Researcher: The target is small ribosomal subunit protein eS24 from Thermococcus sibiricus.

Target sequence: MEIRVIDTKENKLLGRKEIYFEVIHEGEPTPSRADVKGKLVAMLDLNPEATVVQYIRSYFGSHVSEGYAKAYESKERMLYIEPEYVLRREGIIQEQEE

Starting antibody Fv: VH: QITLKESGPTLVKPTQTLTLTCTFSGFSLSSSSGRVSWIRQPPGKALEWLALINSRDYKHNNPSLKSRLTVTKDTSKNQVVLTMTNMDPVDTATYYCARGPGTPYLAYWGQGTLVTVSS VL: DIQMTQSPSSLSTSVGDRVTITCRASQGIENLLAWYQQKPGKAPKLLIYEAFVLESGVASRFSGSGSGTDFTFTISSLQPEDVATYFCQQAYDFPYTFGQGTKLEIK

Predicted structure:
């Protein structure tokens, strides 16, 4: 797969970069959030512990998926701002059982 | 500074084809971040997202309008063109072109152009 | 398509009052929701994205909250220049649909 950054917006109040990107996956299914995150982190020199991928959208018959990721200044800032369901889906926090 | 402006006819007869041009500045469709969307608003009604085009000519048309919509670009002129076939009085609306960081949040809008469809 | 339903359709209140507008999605949309302000004869202006994040240059009296299907837009202290129609918009799935709008007036 190939990742192309479409736009980056700095949000100083939240201490994060808001990253809009495309994933080009000719002849392949839509990649996982984990695979995409790993590549984004490497490409942009991000902190993997402070980065989440909110969505990857693929459309029927398309070789390109659209994505949105957020890279925070610190893990502490991310944990304060991100919704719990995103953090849980990313495996950053575990589900509370009992 | 990003600006967008819609141009084209303000009066169209039923069954005719509408062609609207969005002329913009402050960004380029040839860059990886180039995106433009078309949105309309019938008088007193909700906004409706019609279509978008990105730097790779990848296009998303609202499926409720199916083959009536065509979006093309002219990168050298900083223009995006909306073509909508078989116009009907229900298509009377203000038509906007717009852009934002990524597609879904529209931070920059043209002023809009009212298109009236009537005999 | 995801349907967005706003409440109320219109609201008349006084300068300095707290204003609350709600938006309900026909399915879960996570926090992927925007709020726009539109004045007569003008294009919409983006105020809030991702349910609660203020767009740059937007006054701090505007705020948003919610996730899933139920969202709230608030003006903490209404100002005369806030007379407008307000729309929500889901950013979850194309076509990105808008609420029907809430017309806000001052008594």
């Amino acid at each position: 797969m190939e990742i192309r950054v479409i736009d980056t917006k700095e949000n100083k109040l939240l201490g994060r970069k808001e990253i809009y990107f495309e994933v080009i996956h000719e002849g392949e299914p839509t990649p996982s959030r984990a695979d995409v995150k790993g590549k984004l982190v490497a490409m942009l020199d991000l902190n993997p512990e402070a980065t989440v991928v909110q969505y990857i959208r693929s459309y029927f018959g398309s070789h390109v998926s659209e994505g949105y990721a957020k890279a925070y200044e610190s893990k502490e800032r991310m944990l304060y701002i991100e919704p719990e369901y995103v953090l849980r889906r990313e495996g950053i926090i575990q589900e509370q059982e009992e | 500074q990003i600006t967008l402006k819609e141009s084209g006819p303000t009066l169209v007869k039923p069954t005719q084809t509408l062609t609207l041009t969005c002329t913009f500045s402050g960004f380029s469709l040839s860059s990886s971040s180039g995106r433009v969307s078309w949105i309309r608003q019938p008088p007193g009604k909700a906004l409706e997202w019609l279509a978008l085009i990105n730097s790779r000519d990848y296009k998303h048309n609202n499926p409720s309008l199916k083959s009536r919509l065509t979006v093309t670009k002219d990168t050298s002129k900083n223009q995006v063109v909306l073509t909508m076939t078989n116009m009907d009085p229900v298509d009377t609306a203000t038509y906007y072109c717009a852009r934002g960081p990524g597609t879904p949040y529209l931070a920059y809008w043209g002023q809009g152009t009212l298109v009236t469809v009537s005999s | 398509d995801i349907q967005m339903t706003q409440s109320p359709s219109s609201l008349s209140t006084s300068v300095g009052d707290r204003v609350t507008i709600t938006c309900r999605a026909s399915q879960g949309i996570e926090n992927l929701l925007a709020w726009y302000q539109q004045k007569p004869g003008k294009a919409p202006k983006l105020l809030i994205y991702e349910a609660f994040v203020l767009e740059s240059g937007v006054a701090s009296r505007f705020s948003g909250s919610g996730s899933g299907t139920d969202f709230t837009f608030t003006i903490s202290s209404l100002q005369p220049e806030d007379v407008a129609t307000y729309f929500c918009q889901q950013a979850y799935d194309f076509p990105y649909t808008f609420g029907q709008g809430t017309k806000l007036e001052i008594k």

Modeller: All structures and binding changes here are computational predictions, not measurements.

Researcher: Numbering each chain sequentially, what do light-chain p.Asn31His and p.Phe94Tyr do?

Modeller: Asn31 hydrogen-bonds to target Gln54 and Tyr85, while Phe94 has no steady partner. The candidate outperforms the start in silico and becomes the baseline. His31 packs against target Pro83 and Tyr85 and hydrogen-bonds to the latter; Tyr94 finds no stable contact. The ring packing may help, but the edits arrive together.

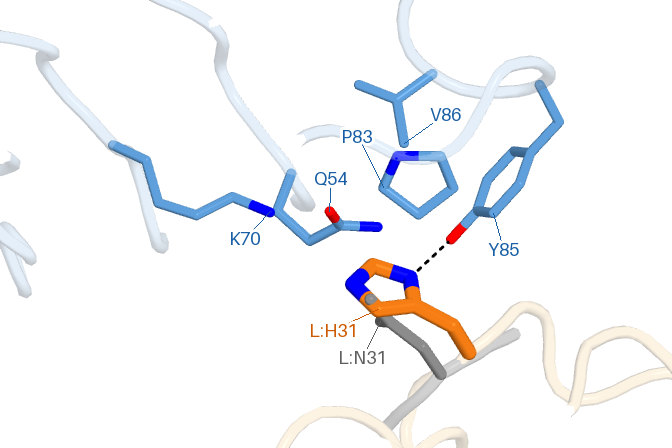
Light-chain p.Asn31His (old side chain gray, new orange) with target Gln54, Pro83 and Tyr85 (blue). Here and below, any dashes link polar atoms that lie close in one sampled model; a bond that most other predictions lack is treated as absent in the text.

Researcher: What about light-chain p.Tyr96Glu?

Modeller: Tyr96 hydrogen-bonds to target Tyr59. Computed binding goes down. Glu96 forms a salt bridge with target Arg57, but heavy-chain Arg56 loses its own with target Glu22. The new pairing may not repay the cost of burying a charge.

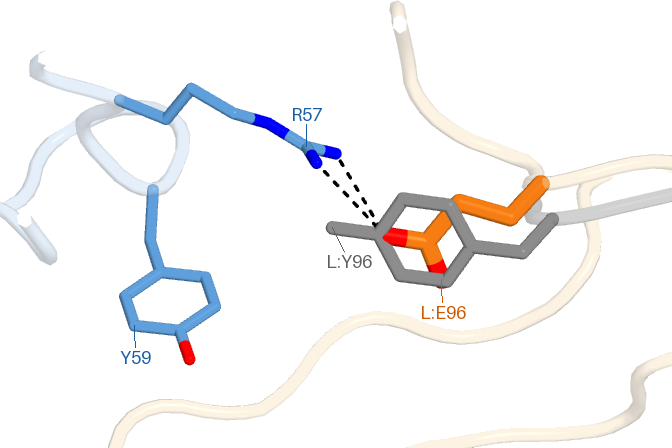
Light-chain p.Tyr96Glu with target Arg57 and Tyr59.

Researcher: And heavy-chain p.His60Trp?

Modeller: His60 rests against target Tyr59. Predicted binding is about the same, so the baseline stays. Trp60 makes no lasting contact, while heavy-chain Arg35 gains a hydrogen bond to that tyrosine, perhaps compensating.

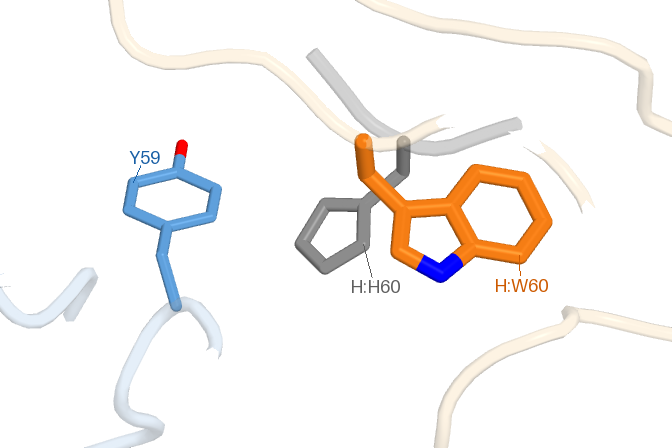
Heavy-chain p.His60Trp with target Tyr59.

Researcher: How do light-chain p.Leu32Lys and p.Tyr49Gln fare?

Modeller: Leu32 lies against target Gln54, and framework Tyr49 hydrogen-bonds to target Lys9, Asn11 and Glu18. The predicted loss is large, and the pose is too uncertain to assign contacts. Glutamine may fall short of tyrosine's partners, or lysine's charge may suit its site poorly.

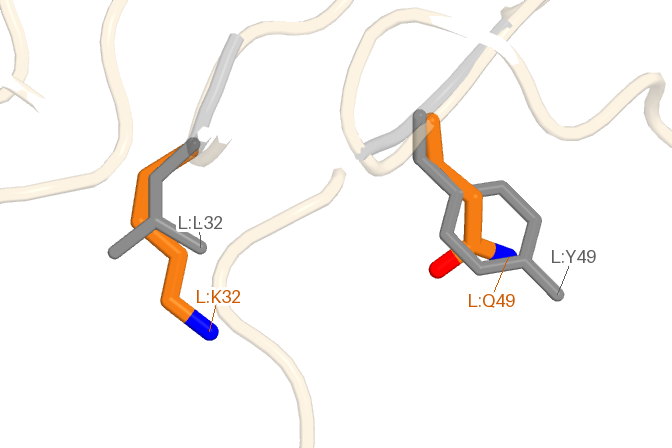
Light-chain p.Leu32Lys and p.Tyr49Gln, with the old binder overlaid on the new pose.

Researcher: What does heavy-chain p.Ser33Ala do?

Modeller: Ser33 only grazes target Ile6 and Asp7. Computed binding holds level, and the edit is not kept. Ala33 sits more closely against both, but so small a contact probably adds little.

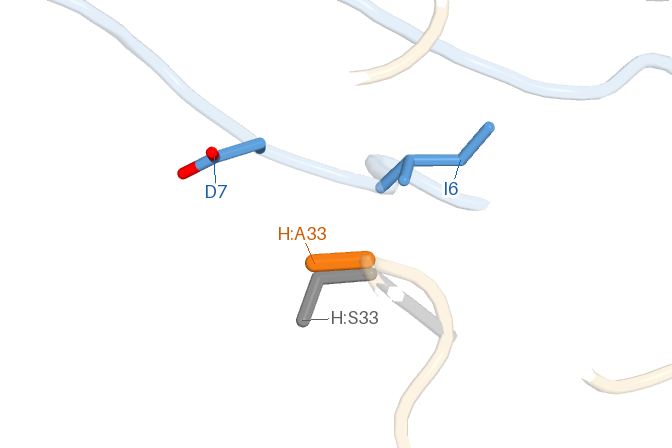
Heavy-chain p.Ser33Ala with target Ile6 and Asp7.

Researcher: And the reversion, light-chain p.His31Asn?

Modeller: His31 contacts target Pro83 and Tyr85. The candidate ties in silico, so histidine stays. Asn31 hydrogen-bonds to target Gln54 and Tyr85, apparently a fair exchange for ring packing. This hints that light-chain Tyr94 contributed to the earlier gain, although its contacts do not show how.

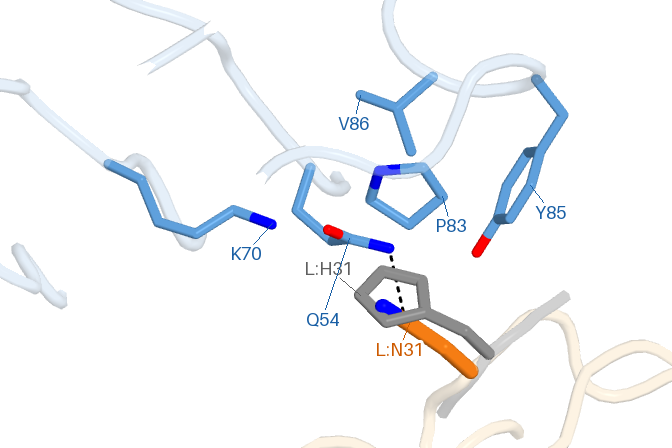
Light-chain p.His31Asn with target Gln54, Pro83 and Tyr85.

Researcher: What happens with heavy-chain p.Pro101His and p.Gly102Phe plus light-chain p.Tyr49Asn?

Modeller: Pro101 leans on target Tyr20, Gly102 brushes target Tyr20 and Tyr55, and Tyr49 bonds to target Lys9, Asn11 and Glu18. Computed binding goes down sharply, leaving no reliable pose. Crowding in CDR-H3 or removal of the tyrosine's hydrogen bonds could be responsible.

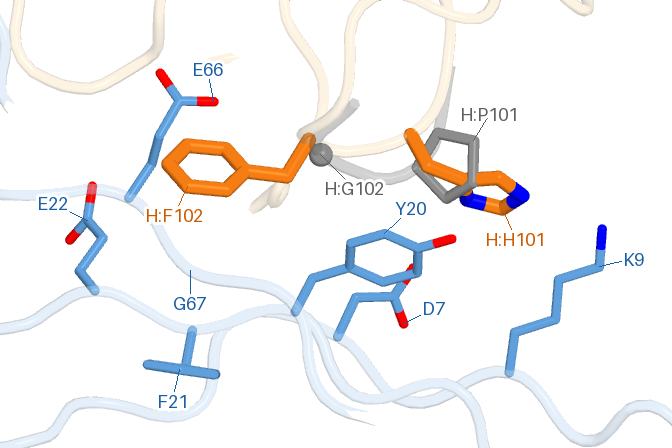
Heavy-chain p.Pro101His and p.Gly102Phe with target Asp7, Lys9 and Tyr20.

Researcher: How about heavy-chain p.Ser32Ala, p.His60Arg and p.Thr103Gly?

Modeller: Ser32 touches target Arg4 and Ile6, His60 meets target Tyr59, and Thr103 skims target Tyr55. Together they give a predicted gain and form the new baseline. Ala32 and Gly103 make only faint contact, and Arg60 keeps the tyrosine packing. Light-chain Tyr94 and Tyr96 gain hydrogen bonds to target Glu66 and Arg57, respectively, and heavy-chain Asn54 to target Glu22. The benefit may therefore come indirectly, as the loops resettle.

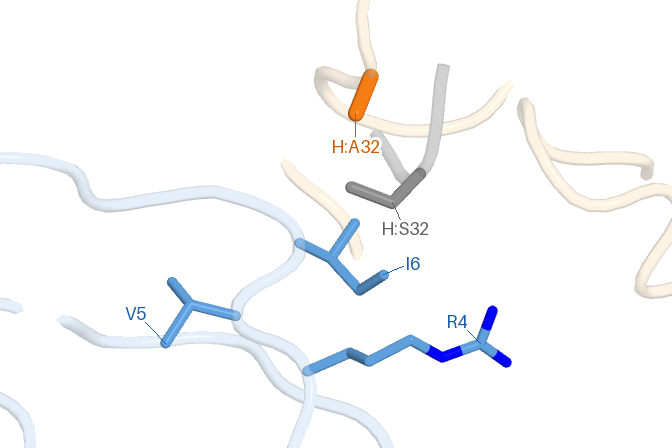
Heavy-chain p.Ser32Ala with target Arg4, Val5 and Ile6.

Researcher: What if light-chain p.His31Asn and p.Tyr94Phe are combined?

Modeller: His31 sits against target Pro83 and Tyr85; Tyr94 now touches target Tyr59 and hydrogen-bonds to target Glu66. This candidate underperforms in silico. Asn31 bonds to target Gln54 and Tyr85, but Phe94 has no steady contact. Since the asparagine alone was neutral on the previous baseline, the missing tyrosine hydroxyl is the likelier cause.

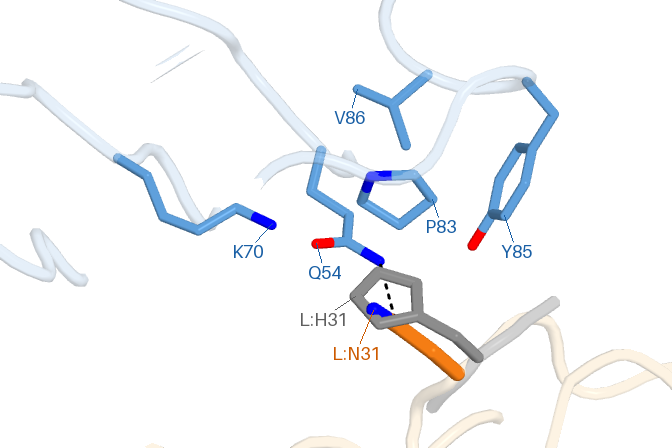
Light-chain p.His31Asn with target Gln54, Pro83 and Tyr85.

Researcher: How does heavy-chain p.Ser33Ala behave on this baseline?

Modeller: Ser33 still just reaches target Ile6 and Asp7. Predicted binding is essentially unchanged, and serine stays. Ala33 forms a backbone-to-backbone hydrogen bond with target Ile6, but heavy-chain Arg35 loses its salt bridge to target Glu66, possibly cancelling any benefit.

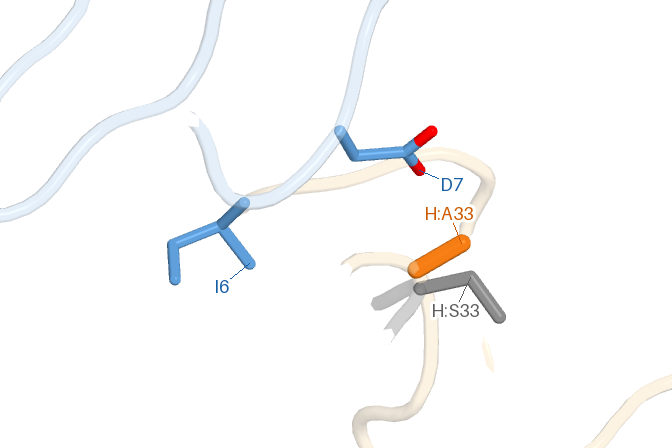
Heavy-chain p.Ser33Ala beside target Ile6 and Asp7.

Researcher: And heavy-chain p.Ser33Ala, p.Tyr58Leu and p.Pro101Asp together?

Modeller: Besides Ser33's faint contacts, Tyr58 touches target Tyr59 and bonds to target Glu66, while Pro101 meets target Asp7 and Tyr20. The result is a computed draw, and nothing is kept. Ala33 stays marginal, Leu58 rests on target Glu66, and Asp101 forms a salt bridge with target Lys9. Light-chain Tyr49 loses its bond to that lysine, which may simply be swapping partners.

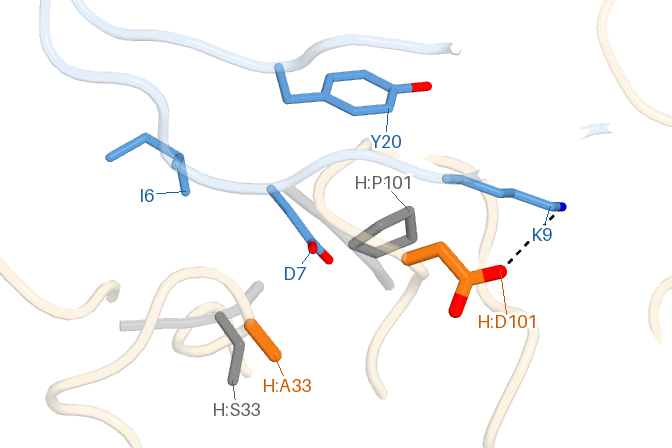
Heavy-chain p.Pro101Asp and p.Ser33Ala with target Ile6, Asp7, Lys9 and Tyr20.

Researcher: What about heavy-chain p.Pro101Tyr with light-chain p.His31Asn?

Modeller: Pro101 contacts target Asp7 and Tyr20, and His31 contacts target Pro83 and Tyr85. Computed binding hardly moves, so the baseline stands. Tyr101 retains proline's partners and adds target Lys9, while Asn31 bonds only to target Gln54. Heavy-chain position 101 seems to have room for an aromatic ring.

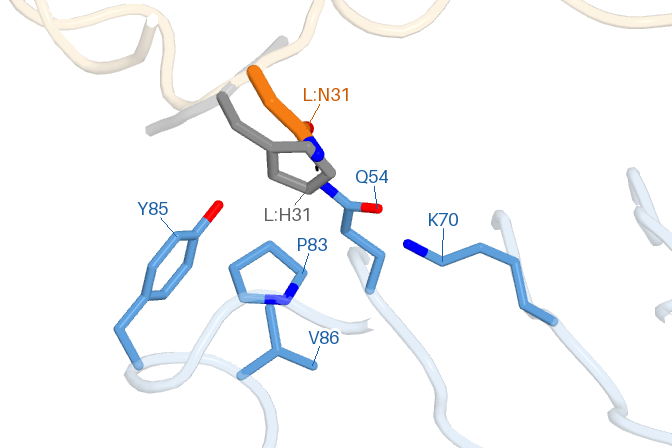
Light-chain p.His31Asn beside target Gln54, Pro83 and Tyr85.

Researcher: How do heavy-chain p.Gly34Ile and light-chain p.His31Gln compare?

Modeller: Gly34 lightly touches target Ile6, and His31 lies on target Pro83 and Tyr85. The pair underperforms badly in silico. Ile34 has no stable partner; Gln31 keeps the proline contact and the backbone bond to target Tyr85. Heavy-chain Arg99 loses its salt bridge with target Asp7. A branched residue replacing glycine may distort CDR-H1, though neither edit is isolated.

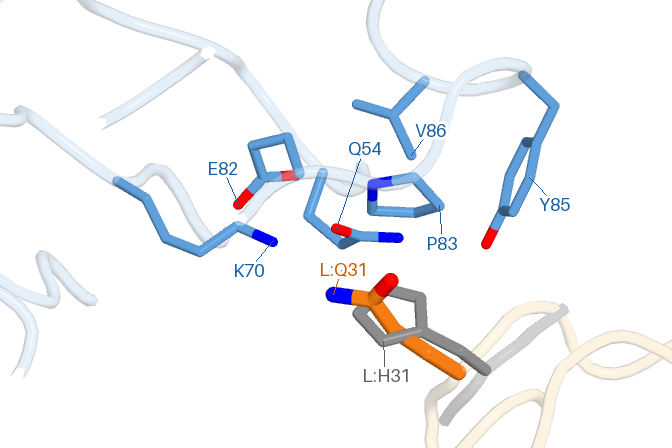
Light-chain p.His31Gln with target Gln54, Pro83 and Tyr85.

Researcher: What comes of heavy-chain p.Gly103Ile with light-chain p.Glu30Phe?

Modeller: Gly103 grazes target Tyr20 and Tyr55. Glu30 hydrogen-bonds to target Gln54, lies against target Tyr85 and forms a salt bridge with target Arg89. There is a large predicted loss, with no trustworthy pose. Either added bulk in CDR-H3 or the missing carboxylate could explain it.

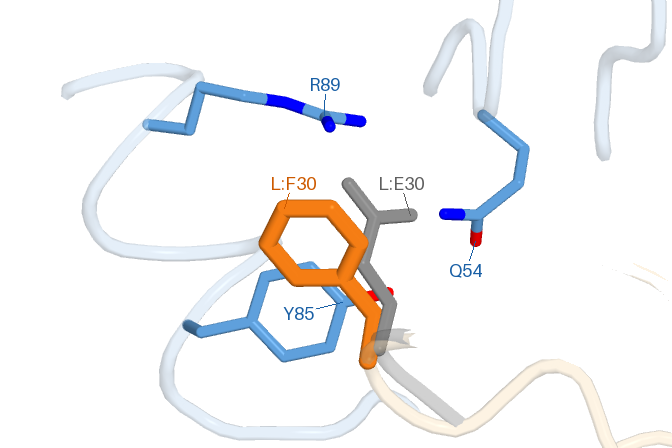
Light-chain p.Glu30Phe with target Gln54, Tyr85 and Arg89.

Researcher: And light-chain p.Glu30Phe alone?

Modeller: Glu30 starts with the same partners, target Gln54, Tyr85 and Arg89. Computed binding goes down steeply. Phe30 keeps the tyrosine packing but can supply neither the hydrogen bond nor the salt bridge. This edit suffices for a large loss, suggesting that those polar interactions anchor the light chain.

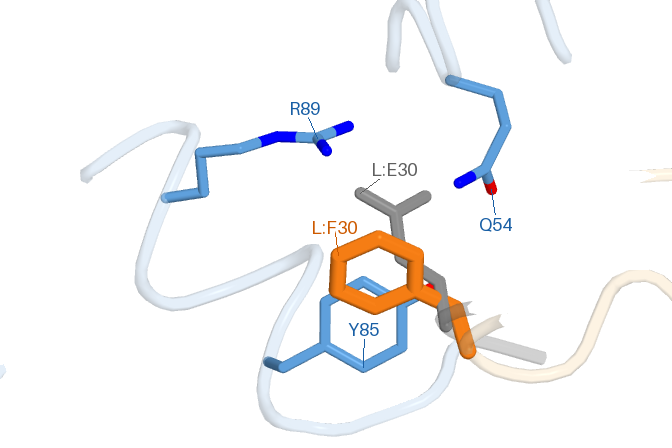
Light-chain p.Glu30Phe beside target Gln54, Tyr85 and Arg89.

Researcher: What do the reversions heavy-chain p.Ala32Ser and p.Arg60His show?

Modeller: Ala32 brushes target Ile6, and Arg60 rests on target Tyr59. The candidate roughly matches the baseline in silico and is not adopted. Ser32 remains marginal, and His60 only skims target Phe60. That points to heavy-chain p.Thr103Gly as the likely source of the earlier three-edit gain, perhaps by letting CDR-H3 bend more freely.

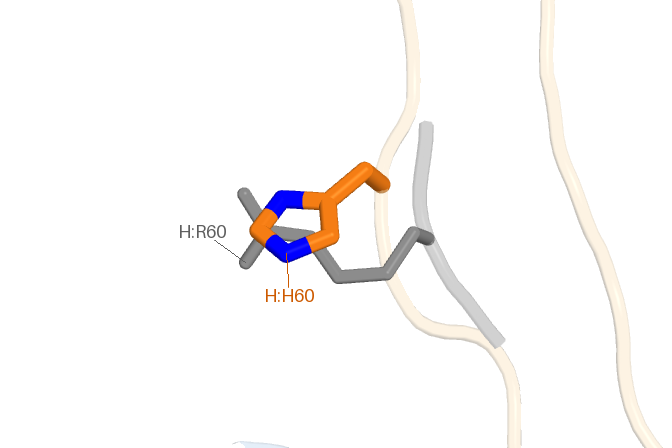
Heavy-chain p.Arg60His, with the old binder overlaid on the new pose.

Researcher: How about heavy-chain p.Arg56Trp and p.Gly102Trp?

Modeller: Arg56 lies against the like-charged target Arg4, and Gly102 just reaches target Tyr20. A large predicted loss follows. Trp56 packs against target Arg4, Ile24 and Val64 and bonds to target Glu22; Trp102 meets target Lys9 and Tyr20. These added contacts do not explain the outcome. The bulk may displace neighbours, as heavy-chain Asn54, Arg99 and Pro101 all lose interactions.

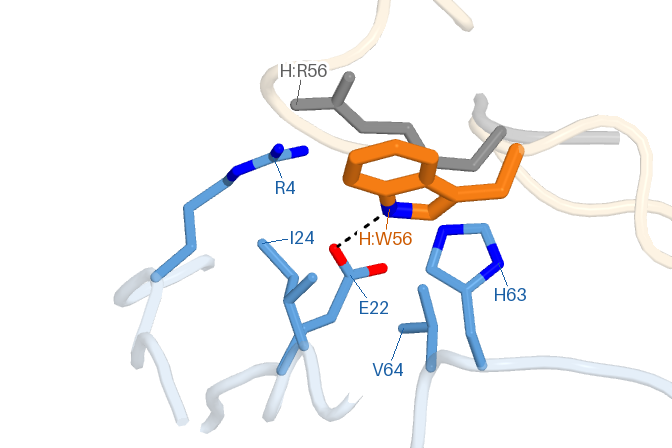
Heavy-chain p.Arg56Trp with target Arg4, Glu22, Ile24 and Val64, the old binder overlaid on the new pose.

Researcher: What does heavy-chain p.Ala32Trp do?

Modeller: Ala32 has only a glancing contact with target Ile6. Computed binding goes up, making this the baseline. Trp32 hydrogen-bonds to target Asp7, although heavy-chain Arg60 leaves target Tyr59. The indole's NH plausibly reaches an acceptor that alanine and serine cannot.

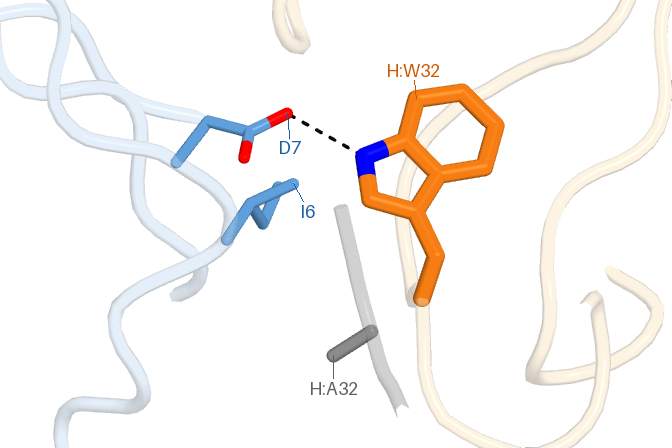
Heavy-chain p.Ala32Trp with target Ile6 and Asp7.

Researcher: And heavy-chain p.Arg56Thr?

Modeller: Arg56 now forms a salt bridge with target Glu22, touches target Ile24 and sits near target Arg4. Predicted binding stays level, so arginine remains. Thr56 scarcely reaches the target, while heavy-chain Ser55 gains a hydrogen bond to target Arg4. Removing both an attraction and a repulsion may even out.

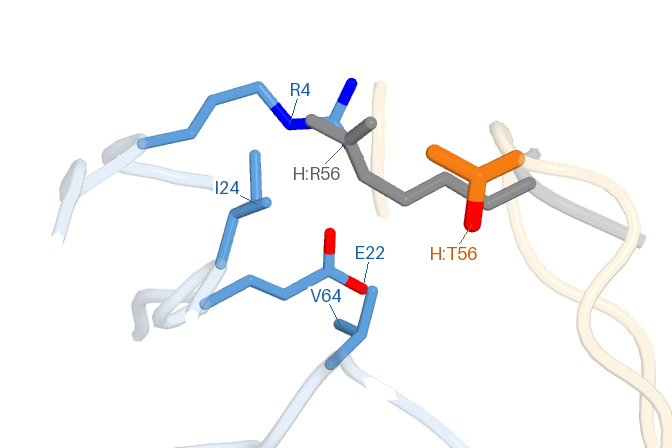
Heavy-chain p.Arg56Thr with target Arg4, Glu22, Ile24 and Val64.

Researcher: Which design is best overall?

Modeller: The one carrying heavy-chain p.Ser32Trp, p.His60Arg and p.Thr103Gly with light-chain p.Asn31His and p.Phe94Tyr. It far outperforms the start in silico, with a confidently predicted interface.

Final sequence: VH: QITLKESGPTLVKPTQTLTLTCTFSGFSLSSWSGRVSWIRQPPGKALEWLALINSRDYKRNNPSLKSRLTVTKDTSKNQVVLTMTNMDPVDTATYYCARGPGGPYLAYWGQGTLVTVSS VL: DIQMTQSPSSLSTSVGDRVTITCRASQGIEHLLAWYQQKPGKAPKLLIYEAFVLESGVASRFSGSGSGTDFTFTISSLQPEDVATYFCQQAYDYPYTFGQGTKLEIK

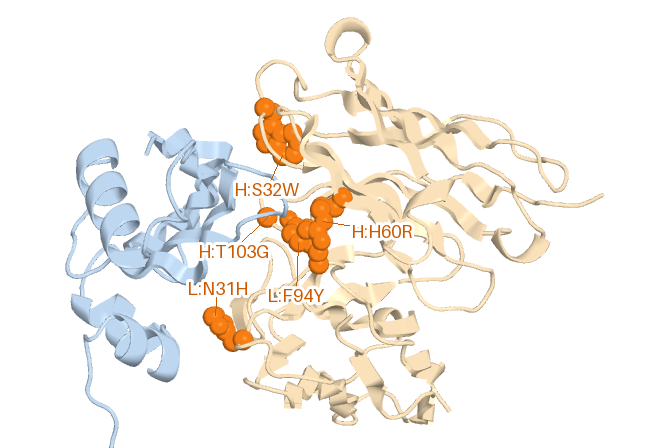
The final complex, with the target pale blue, the binder pale orange and side chains that differ from the start as orange spheres.

Researcher: What does this target want from a binder?

Modeller: The predictions favor well-placed polar partners. The clearest is light-chain Glu30, facing target Gln54, Tyr85 and Arg89. They also favor a long hydrogen-bond donor, tryptophan, at heavy-chain 32 near target Asp7. Less directly, they support glycine at heavy-chain 103 and tyrosine at light-chain 94, although that tyrosine's bond to target Glu66 is absent from the final model.

Light-chain Tyr49 looks worth keeping for its bonds to target Lys9, Asn11 and Glu18, though it is never edited alone. Unedited salt bridges also carry the modelled interface: light-chain Glu50 with target Arg16 and Lys70, heavy-chain Arg35 with target Glu66, and heavy-chain Arg99 with target Asp7. Heavy-chain 33, 56, 60 and 101 tolerate some variation, and light-chain 31 accepts histidine or asparagine.

The predictions disfavor phenylalanine at light-chain 30, glutamate at light-chain 96 and, judging only from combined edits, bulky replacements for the glycines at heavy-chain 34, 102 and 103.